Interviewer: The target is an Lsr2 family DNA-binding protein from Streptomyces: MTALPGLAALTSLCPPPPVAPPAPDWPLAEGALGMSLPRDYKELVAAYGPGEFCDFLTLYRPGALSEWVDLTGPMPARLRAQLDAVRSAGTGRSAGARSPGEPRCATEDLLVVGVTGNGHYLFWDTRPRNAPDRWTVAVTERLGAPWFTYSGSVTAFLVDVLGGTLHVPLFPRDLLDDGPSFTPSRLRGRVPVTAPSTWSQVSTSTIRTWARANGHDVPDRGRVPVAILEAWEAATHSDRPRGTDLR

The starting nanobody, numbered sequentially, is: QVQLQESGGGLVQAGGSLRLSCAASGRSFSKYFMGWFRQAPGKEREFVAAIGSSGDTTYDADSVKGRFAISRDNAKNTVYLQMNSLKPEDTAVYYCAAASFYFDGNDWEPYAYWGQGTQVTVSS

Predicted complex (target, then binder):
Amino acid sequence: MTALPGLAALTSLCPPPPVAPPAPDWPLAEGALGMSLPRDYKELVAAYGPGEFCDFLTLYRPGALSEWVDLTGPMPARLRAQLDAVRSAGTGRSAGARSPGEPRCATEDLLVVGVTGNGHYLFWDTRPRNAPDRWTVAVTERLGAPWFTYSGSVTAFLVDVLGGTLHVPLFPRDLLDDGPSFTPSRLRGRVPVTAPSTWSQVSTSTIRTWARANGHDVPDRGRVPVAILEAWEAATHSDRPRGTDLR
Amino acid sequence: QVQLQESGGGLVQAGGSLRLSCAASGRSFSKYFMGWFRQAPGKEREFVAAIGSSGDTTYDADSVKGRFAISRDNAKNTVYLQMNSLKPEDTAVYYCAAASFYFDGNDWEPYAYWGQGTQVTVSS
């Protein structure tokens, strides 16, 4: 089976990494979403793996390491709720938060597929549900204004943006100053020295007491070692996605 | 890929002010979502403030709201944290961090790049 024509154009502009992680389990992801996804998107995600285009645009993926870009995580519903709130506030006589060009579809027909470093979200308009390869894309801020709509697929959108034939008014003017690029997540940075949010809410005295009771050698003062913080979290908290896979 | 270097820490009396700087080296600073975190002795690292790549959107932790202001100068590849009305509880190492995508600001997980920190000490 040959790659779709749009993917070939994209890979010529912006080569994928030589080794990408295994593709998502598409039947599992589509089952969780309750819908089929566009073929071009599935091939794009498989070819590139996790990362960002131009150090700016990150596509959502099923089972992403970060819940903030996990297509099957909480963000799609959260963003729909935020859009509903903005749309409800904008239905009065005031022209305040209303946006020309806003897709006419219901918020439940919008499915997030990307996010930028400045809080712009890329959505599919999922109409018609039974023909995902016909879905188009729209870009807006998290608050739902202003909007930019594009009459093509995600892959075609990326080709036009990265090829310089499309300027999205919401995007920075210097987006392509260093040329199109893709940065894989596993090449992005060092192991973070940060704590998960749960242990940021608990005193280090509590964690030291636990650590000593569980046979860890921990200093009486100073920083609690990250290894001990991670061990404490694993023993006491099981329901929060962990950042350990971001390395 | 970006490397981050904080500066501007020091000793200041309560009620005083400091401005922290975070100089970025590498490509594409203008595209990163930037944040400040702090870690006091014996405490967990906590979110302080964040700013979107264009500088139009900012977030502040409740504990610093109204006293601290994050800003950025993309021409100089620098993020700033203006800290006013400082209190002894603001004493901490302050860290600059970068992420390639936007989120609700207060989670450490999306930040892939971190500086080494700068000490701020507020005397009572």

Designer: All structures and binding outcomes here are computed, not measured.

Interviewer: What do F101W and P110D do in the binder's CDR3?

Designer: The variant is a far poorer predicted binder. F101 originally rests against target T58, W68, V69 and V115, and P110 against W68. No reliable pose emerges afterward, so crowding by tryptophan or replacing proline with a charge are only possible explanations.

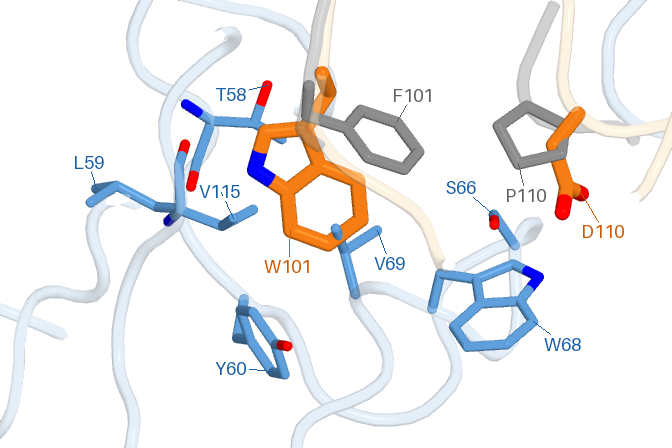
F101W and P110D on the earlier pose near target T58, W68, V69 and V115, with old side chains gray, new ones orange and target residues blue. Only one of the repeated predictions is pictured each time, with dashes for its possible hydrogen bonds; some don't hold up in repeat predictions, and the text doesn't count them.

Interviewer: What about G52S and T57Y in CDR2?

Designer: This is a far better predicted binder and becomes the baseline. Glycine only grazes the target, whereas S52 hydrogen-bonds to target N118. T57 has no lasting contact, but the longer tyrosine hydrogen-bonds to target E141 and lies against R142. Together these plausibly outweigh binder Y102 losing its contacts with R142.

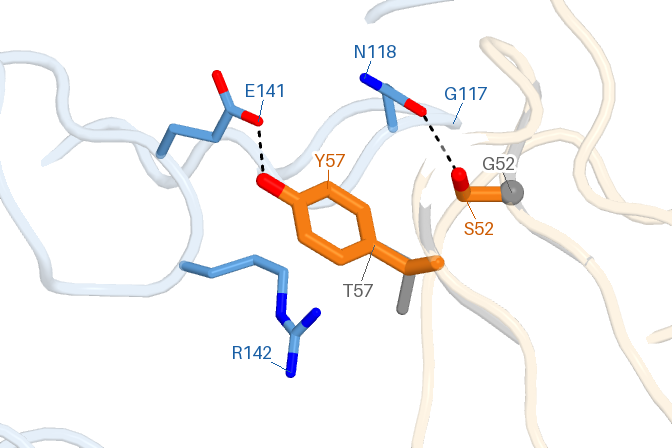
G52S and T57Y near target G117, N118, E141 and R142, with the old binder laid onto the new pose.

Interviewer: And K31R in CDR1 with N106T in CDR3?

Designer: The pair is computed to be favorable, and both carry forward. Like lysine, R31 lies against target F56 and L175 and hydrogen-bonds to the L175 backbone, but its branched tip also reaches the backbones of C54 and D174. Position 106 goes from no stable contact to brushing target R247. Arginine looks the likelier contributor, though the pose also moves.

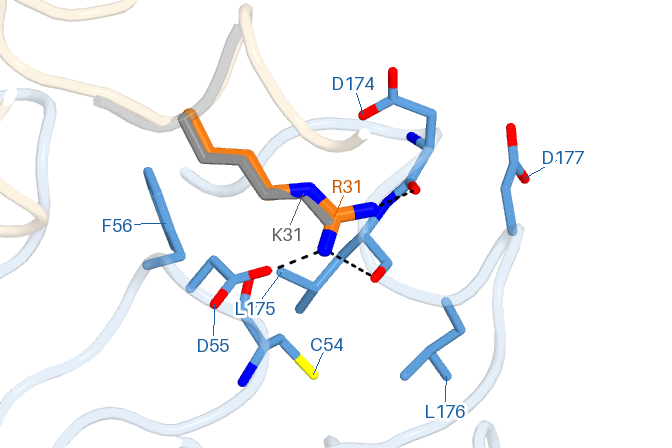
K31R near target C54, F56, D174 and L175.

Interviewer: How do F101I and G105S fare in CDR3?

Designer: They are computed to be strongly unfavorable. Isoleucine keeps target T58, V69 and V115 but loses W68, which S105 now touches more fully than glycine did. The binder shifts, and its D107 loses a hydrogen bond to W68. Neither substitution can be singled out.

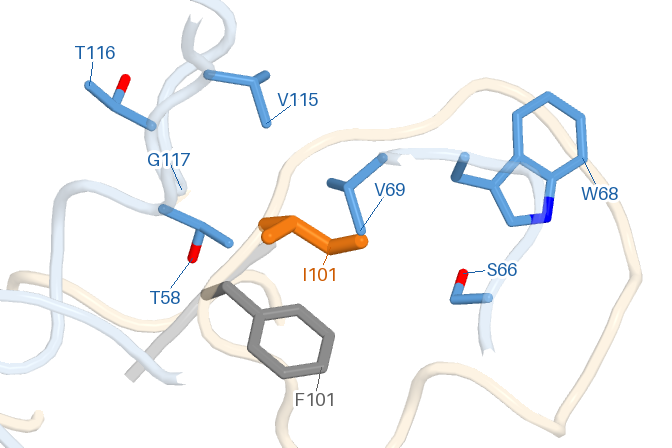
F101I near target T58, W68, V69 and V115.

Interviewer: Suppose F101I comes with neighboring Y102F.

Designer: That makes a much poorer predicted binder. I101 again misses target W68. F102 preserves the backbone hydrogen bond to target T116 but loses contact with Y121 and, lacking a hydroxyl, the hydrogen bond to R142. Binder Y57 also loses its bond to target E141, so the cost may be spread across loops.

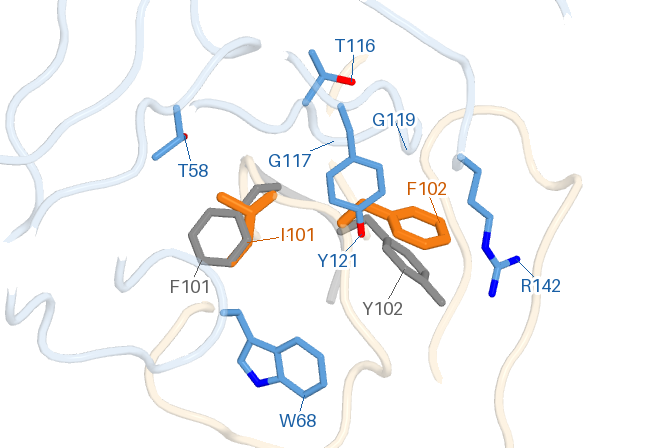
F101I and Y102F near target T58, T116, Y121 and R142, with the old binder laid onto the new pose.

Interviewer: What happens with R31M in CDR1 and F103A in CDR3?

Designer: The combination is computed to be highly unfavorable, with no dependable pose. Methionine cannot donate arginine's hydrogen bonds to the target backbone, and alanine lacks the ring that F103 sets against target W68. Either loss could matter.

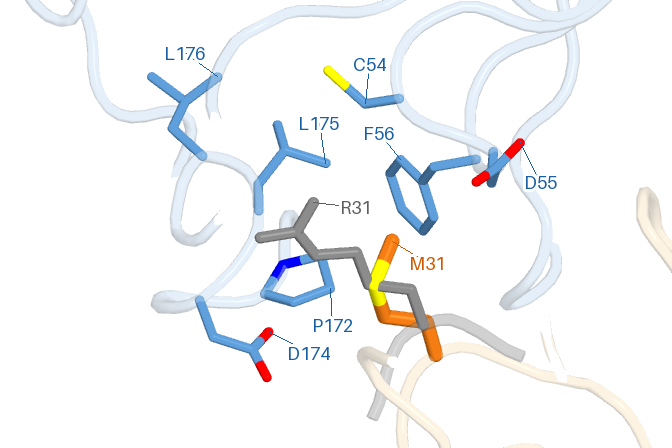
R31M near target C54, F56, D174 and L175.

Interviewer: And F33L in CDR1 with Y113E in CDR3?

Designer: The result is a far poorer predicted binder. Position 33 skims target G117 either way, while E113 replaces tyrosine's packing against target R186 with a salt bridge. An exposed charge pair may not repay the lost ring, but the pose shifts and the contacts don't explain so large a drop.

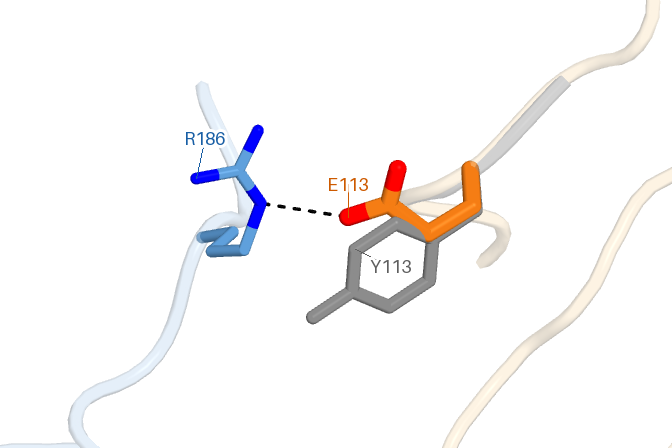
Y113E beside target R186, with the old binder laid onto the new pose.

Interviewer: What about F33A with F101G?

Designer: This variant is computed to be very unfavorable. A33 still only grazes target G117. G101 makes a backbone hydrogen bond to target T58 but gives up all the nonpolar packing, and binder Y102 loses its backbone bond to target T116. A vacated patch and a looser CDR3 are plausible causes.

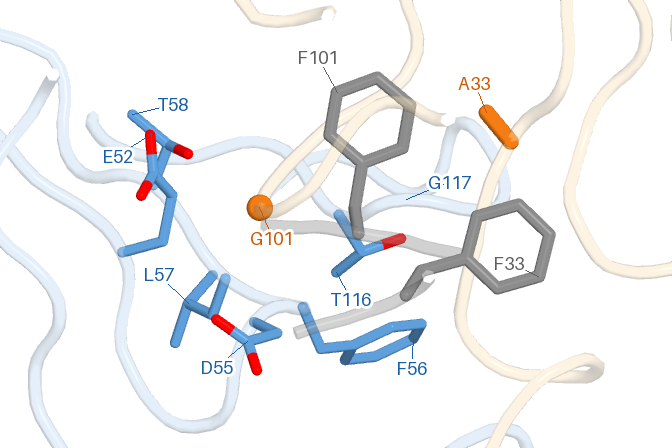
F33A and F101G near target T58, T116 and G117.

Interviewer: How about S54T in CDR2 and A112P in CDR3?

Designer: They give a poorer predicted binder. T54 retains serine's hydrogen bonds to target N118 and adds packing, while P112 touches target R186 as alanine does. The pose moves and binder S53 slips off target G117, but the contacts offer no clear explanation.

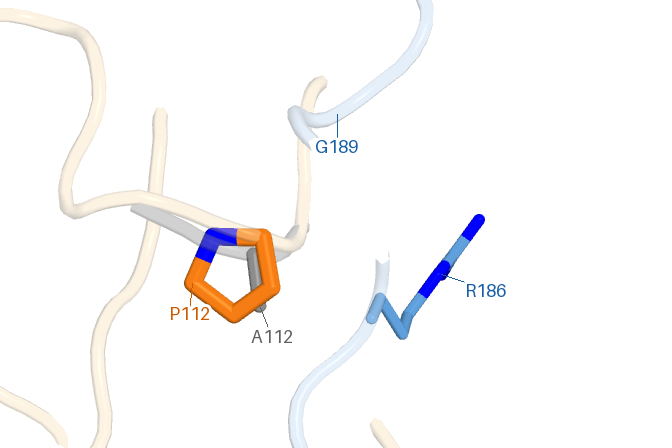
A112P near target R186 and G189, with the old binder laid onto the new pose.

Interviewer: What do R27E in CDR1 and D104N in CDR3 do?

Designer: Together they are computed to be unfavorable. R27 forms a salt bridge with target D178, whereas glutamate puts negative charge near both D178 and D55, suggesting repulsion. Position 104 has only glancing contacts before and after.

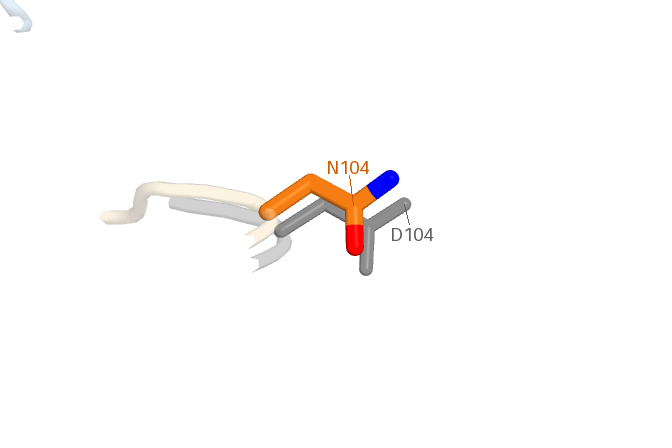
D104N, with the old binder laid onto the new pose and no target residue near enough to draw.

Interviewer: And S52G in CDR2 with Y113Q in CDR3?

Designer: A poorer predicted binder results. Returning to glycine removes serine's hydrogen bond to target N118, and neighboring S53 loses one to N118 too. Glutamine scarcely reaches target R186, where tyrosine packs. This fits a useful role for S52 without isolating it.

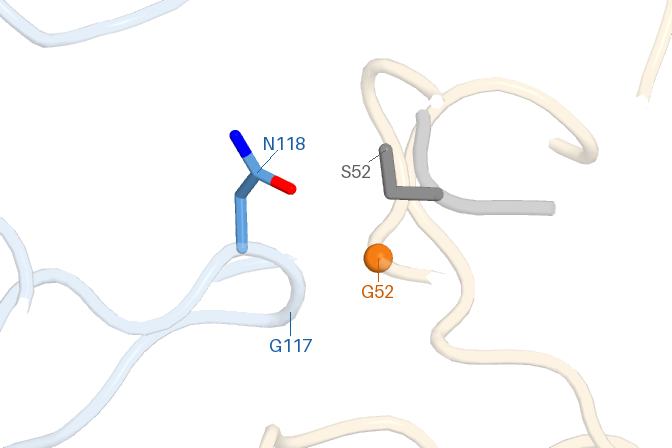
S52G beside target G117 and N118.

Interviewer: What follows from S54D in CDR2 and Y111F in CDR3?

Designer: The variant is a much poorer predicted binder, without a trustworthy pose. S54 hydrogen-bonds to target N118, while Y111 merely brushes target R188. Aspartate's side chain cannot donate a hydrogen bond as serine's can, which might matter, but the cause remains uncertain.

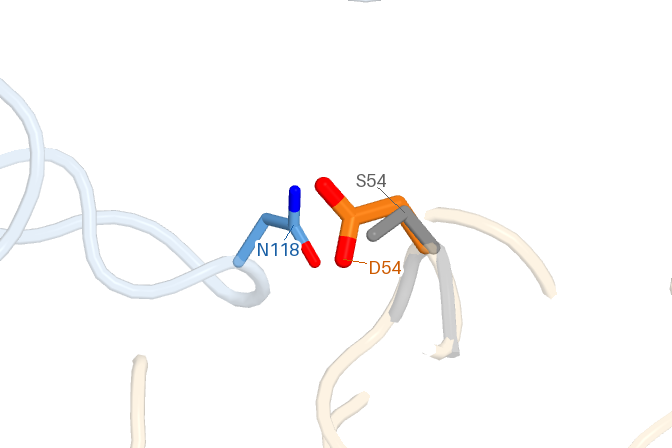
S54D laid onto the earlier pose beside target N118.

Interviewer: Suppose F33A is paired with F101I.

Designer: That is a better predicted binder and the new baseline. A33 remains marginal at target G117, and I101 keeps target T58, V69 and V115 without W68. In the shifted pose, binder R31 gains a salt bridge to target D178 and binder S100 a hydrogen bond to the target's D55 backbone, though binder A112 and Y113 leave target R186. Both substitutions appear in unfavorable variants with other partners, so the benefit may depend on the smaller side chains settling together.

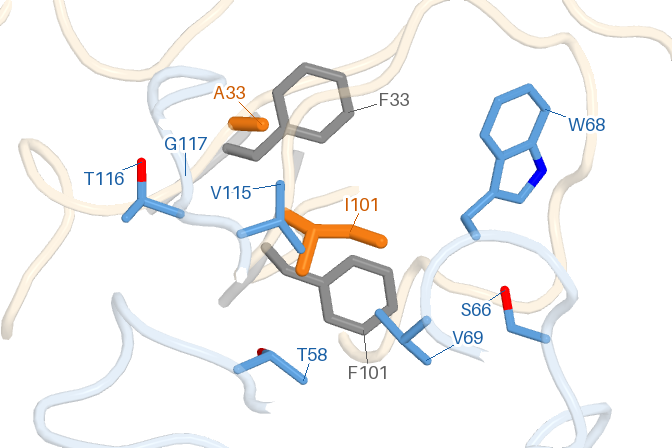
F33A and F101I near target T58, V69, V115 and G117.

Interviewer: And F103D with D104Q in CDR3?

Designer: These are computed to be strongly unfavorable. D103 still touches target W68, and adds a salt bridge to R78 and a hydrogen bond to Y121. However, Q104 loses aspartate's salt bridge to target R142, and binder R31 loses its bridge to target D174. The new polar contacts apparently fail to offset those losses and the missing ring.

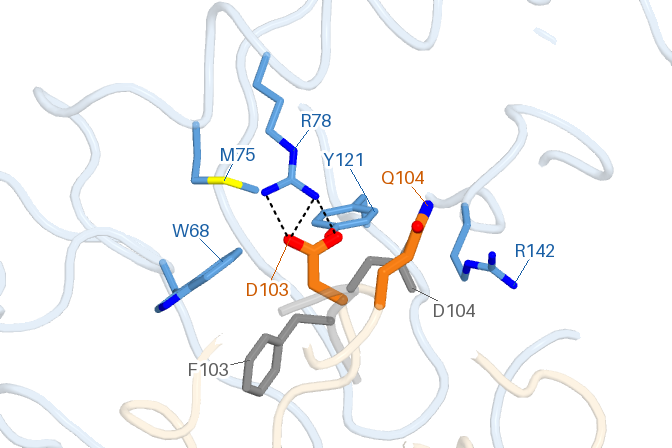
F103D and D104Q near target W68, R78, Y121 and R142.

Interviewer: Which design comes out best?

Designer: The one carrying K31R, F33A, G52S, T57Y, F101I and N106T, a far better predicted binder than the start, with a confidently modelled interface: QVQLQESGGGLVQAGGSLRLSCAASGRSFSRYAMGWFRQAPGKEREFVAAISSSGDYTYDADSVKGRFAISRDNAKNTVYLQMNSLKPEDTAVYYCAAASIYFDGTDWEPYAYWGQGTQVTVSS

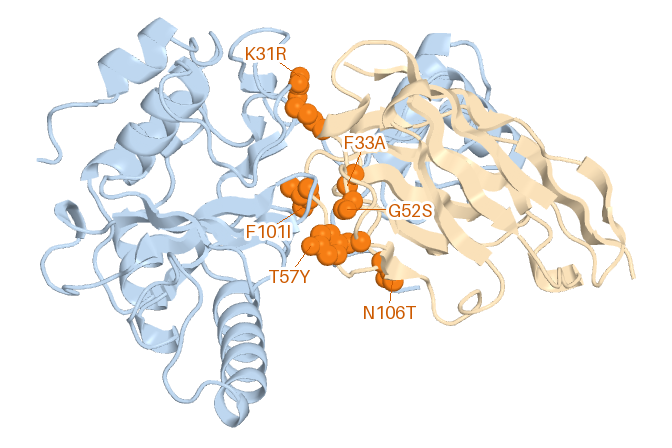
The final complex, with the target pale blue, the binder pale orange and the changed side chains as orange spheres.

Interviewer: What does this target want from a binder?

Designer: In CDR1, the predictions favor arginines at 27 and 31 facing the target's acidic D174 and D178, with S28 and Y32 hydrogen-bonding to target D55. In CDR2, they favor serines at 52 to 54 around target N118, and Y57 reaching target E141 and R142.

In CDR3, they favor a nonpolar side chain at 101 against target T58, V69 and V115, ideally isoleucine paired with A33. They also favor keeping Y102 with its backbone bonded to target T116, aromatic F103 against target W68, and acidic D104 near target R142.

Since substitutions come in pairs, the warnings are tentative: avoid acids at binder positions 27, 54 and 103, glycine or tryptophan at 101, and assuming that a new salt bridge makes up for an aromatic ring.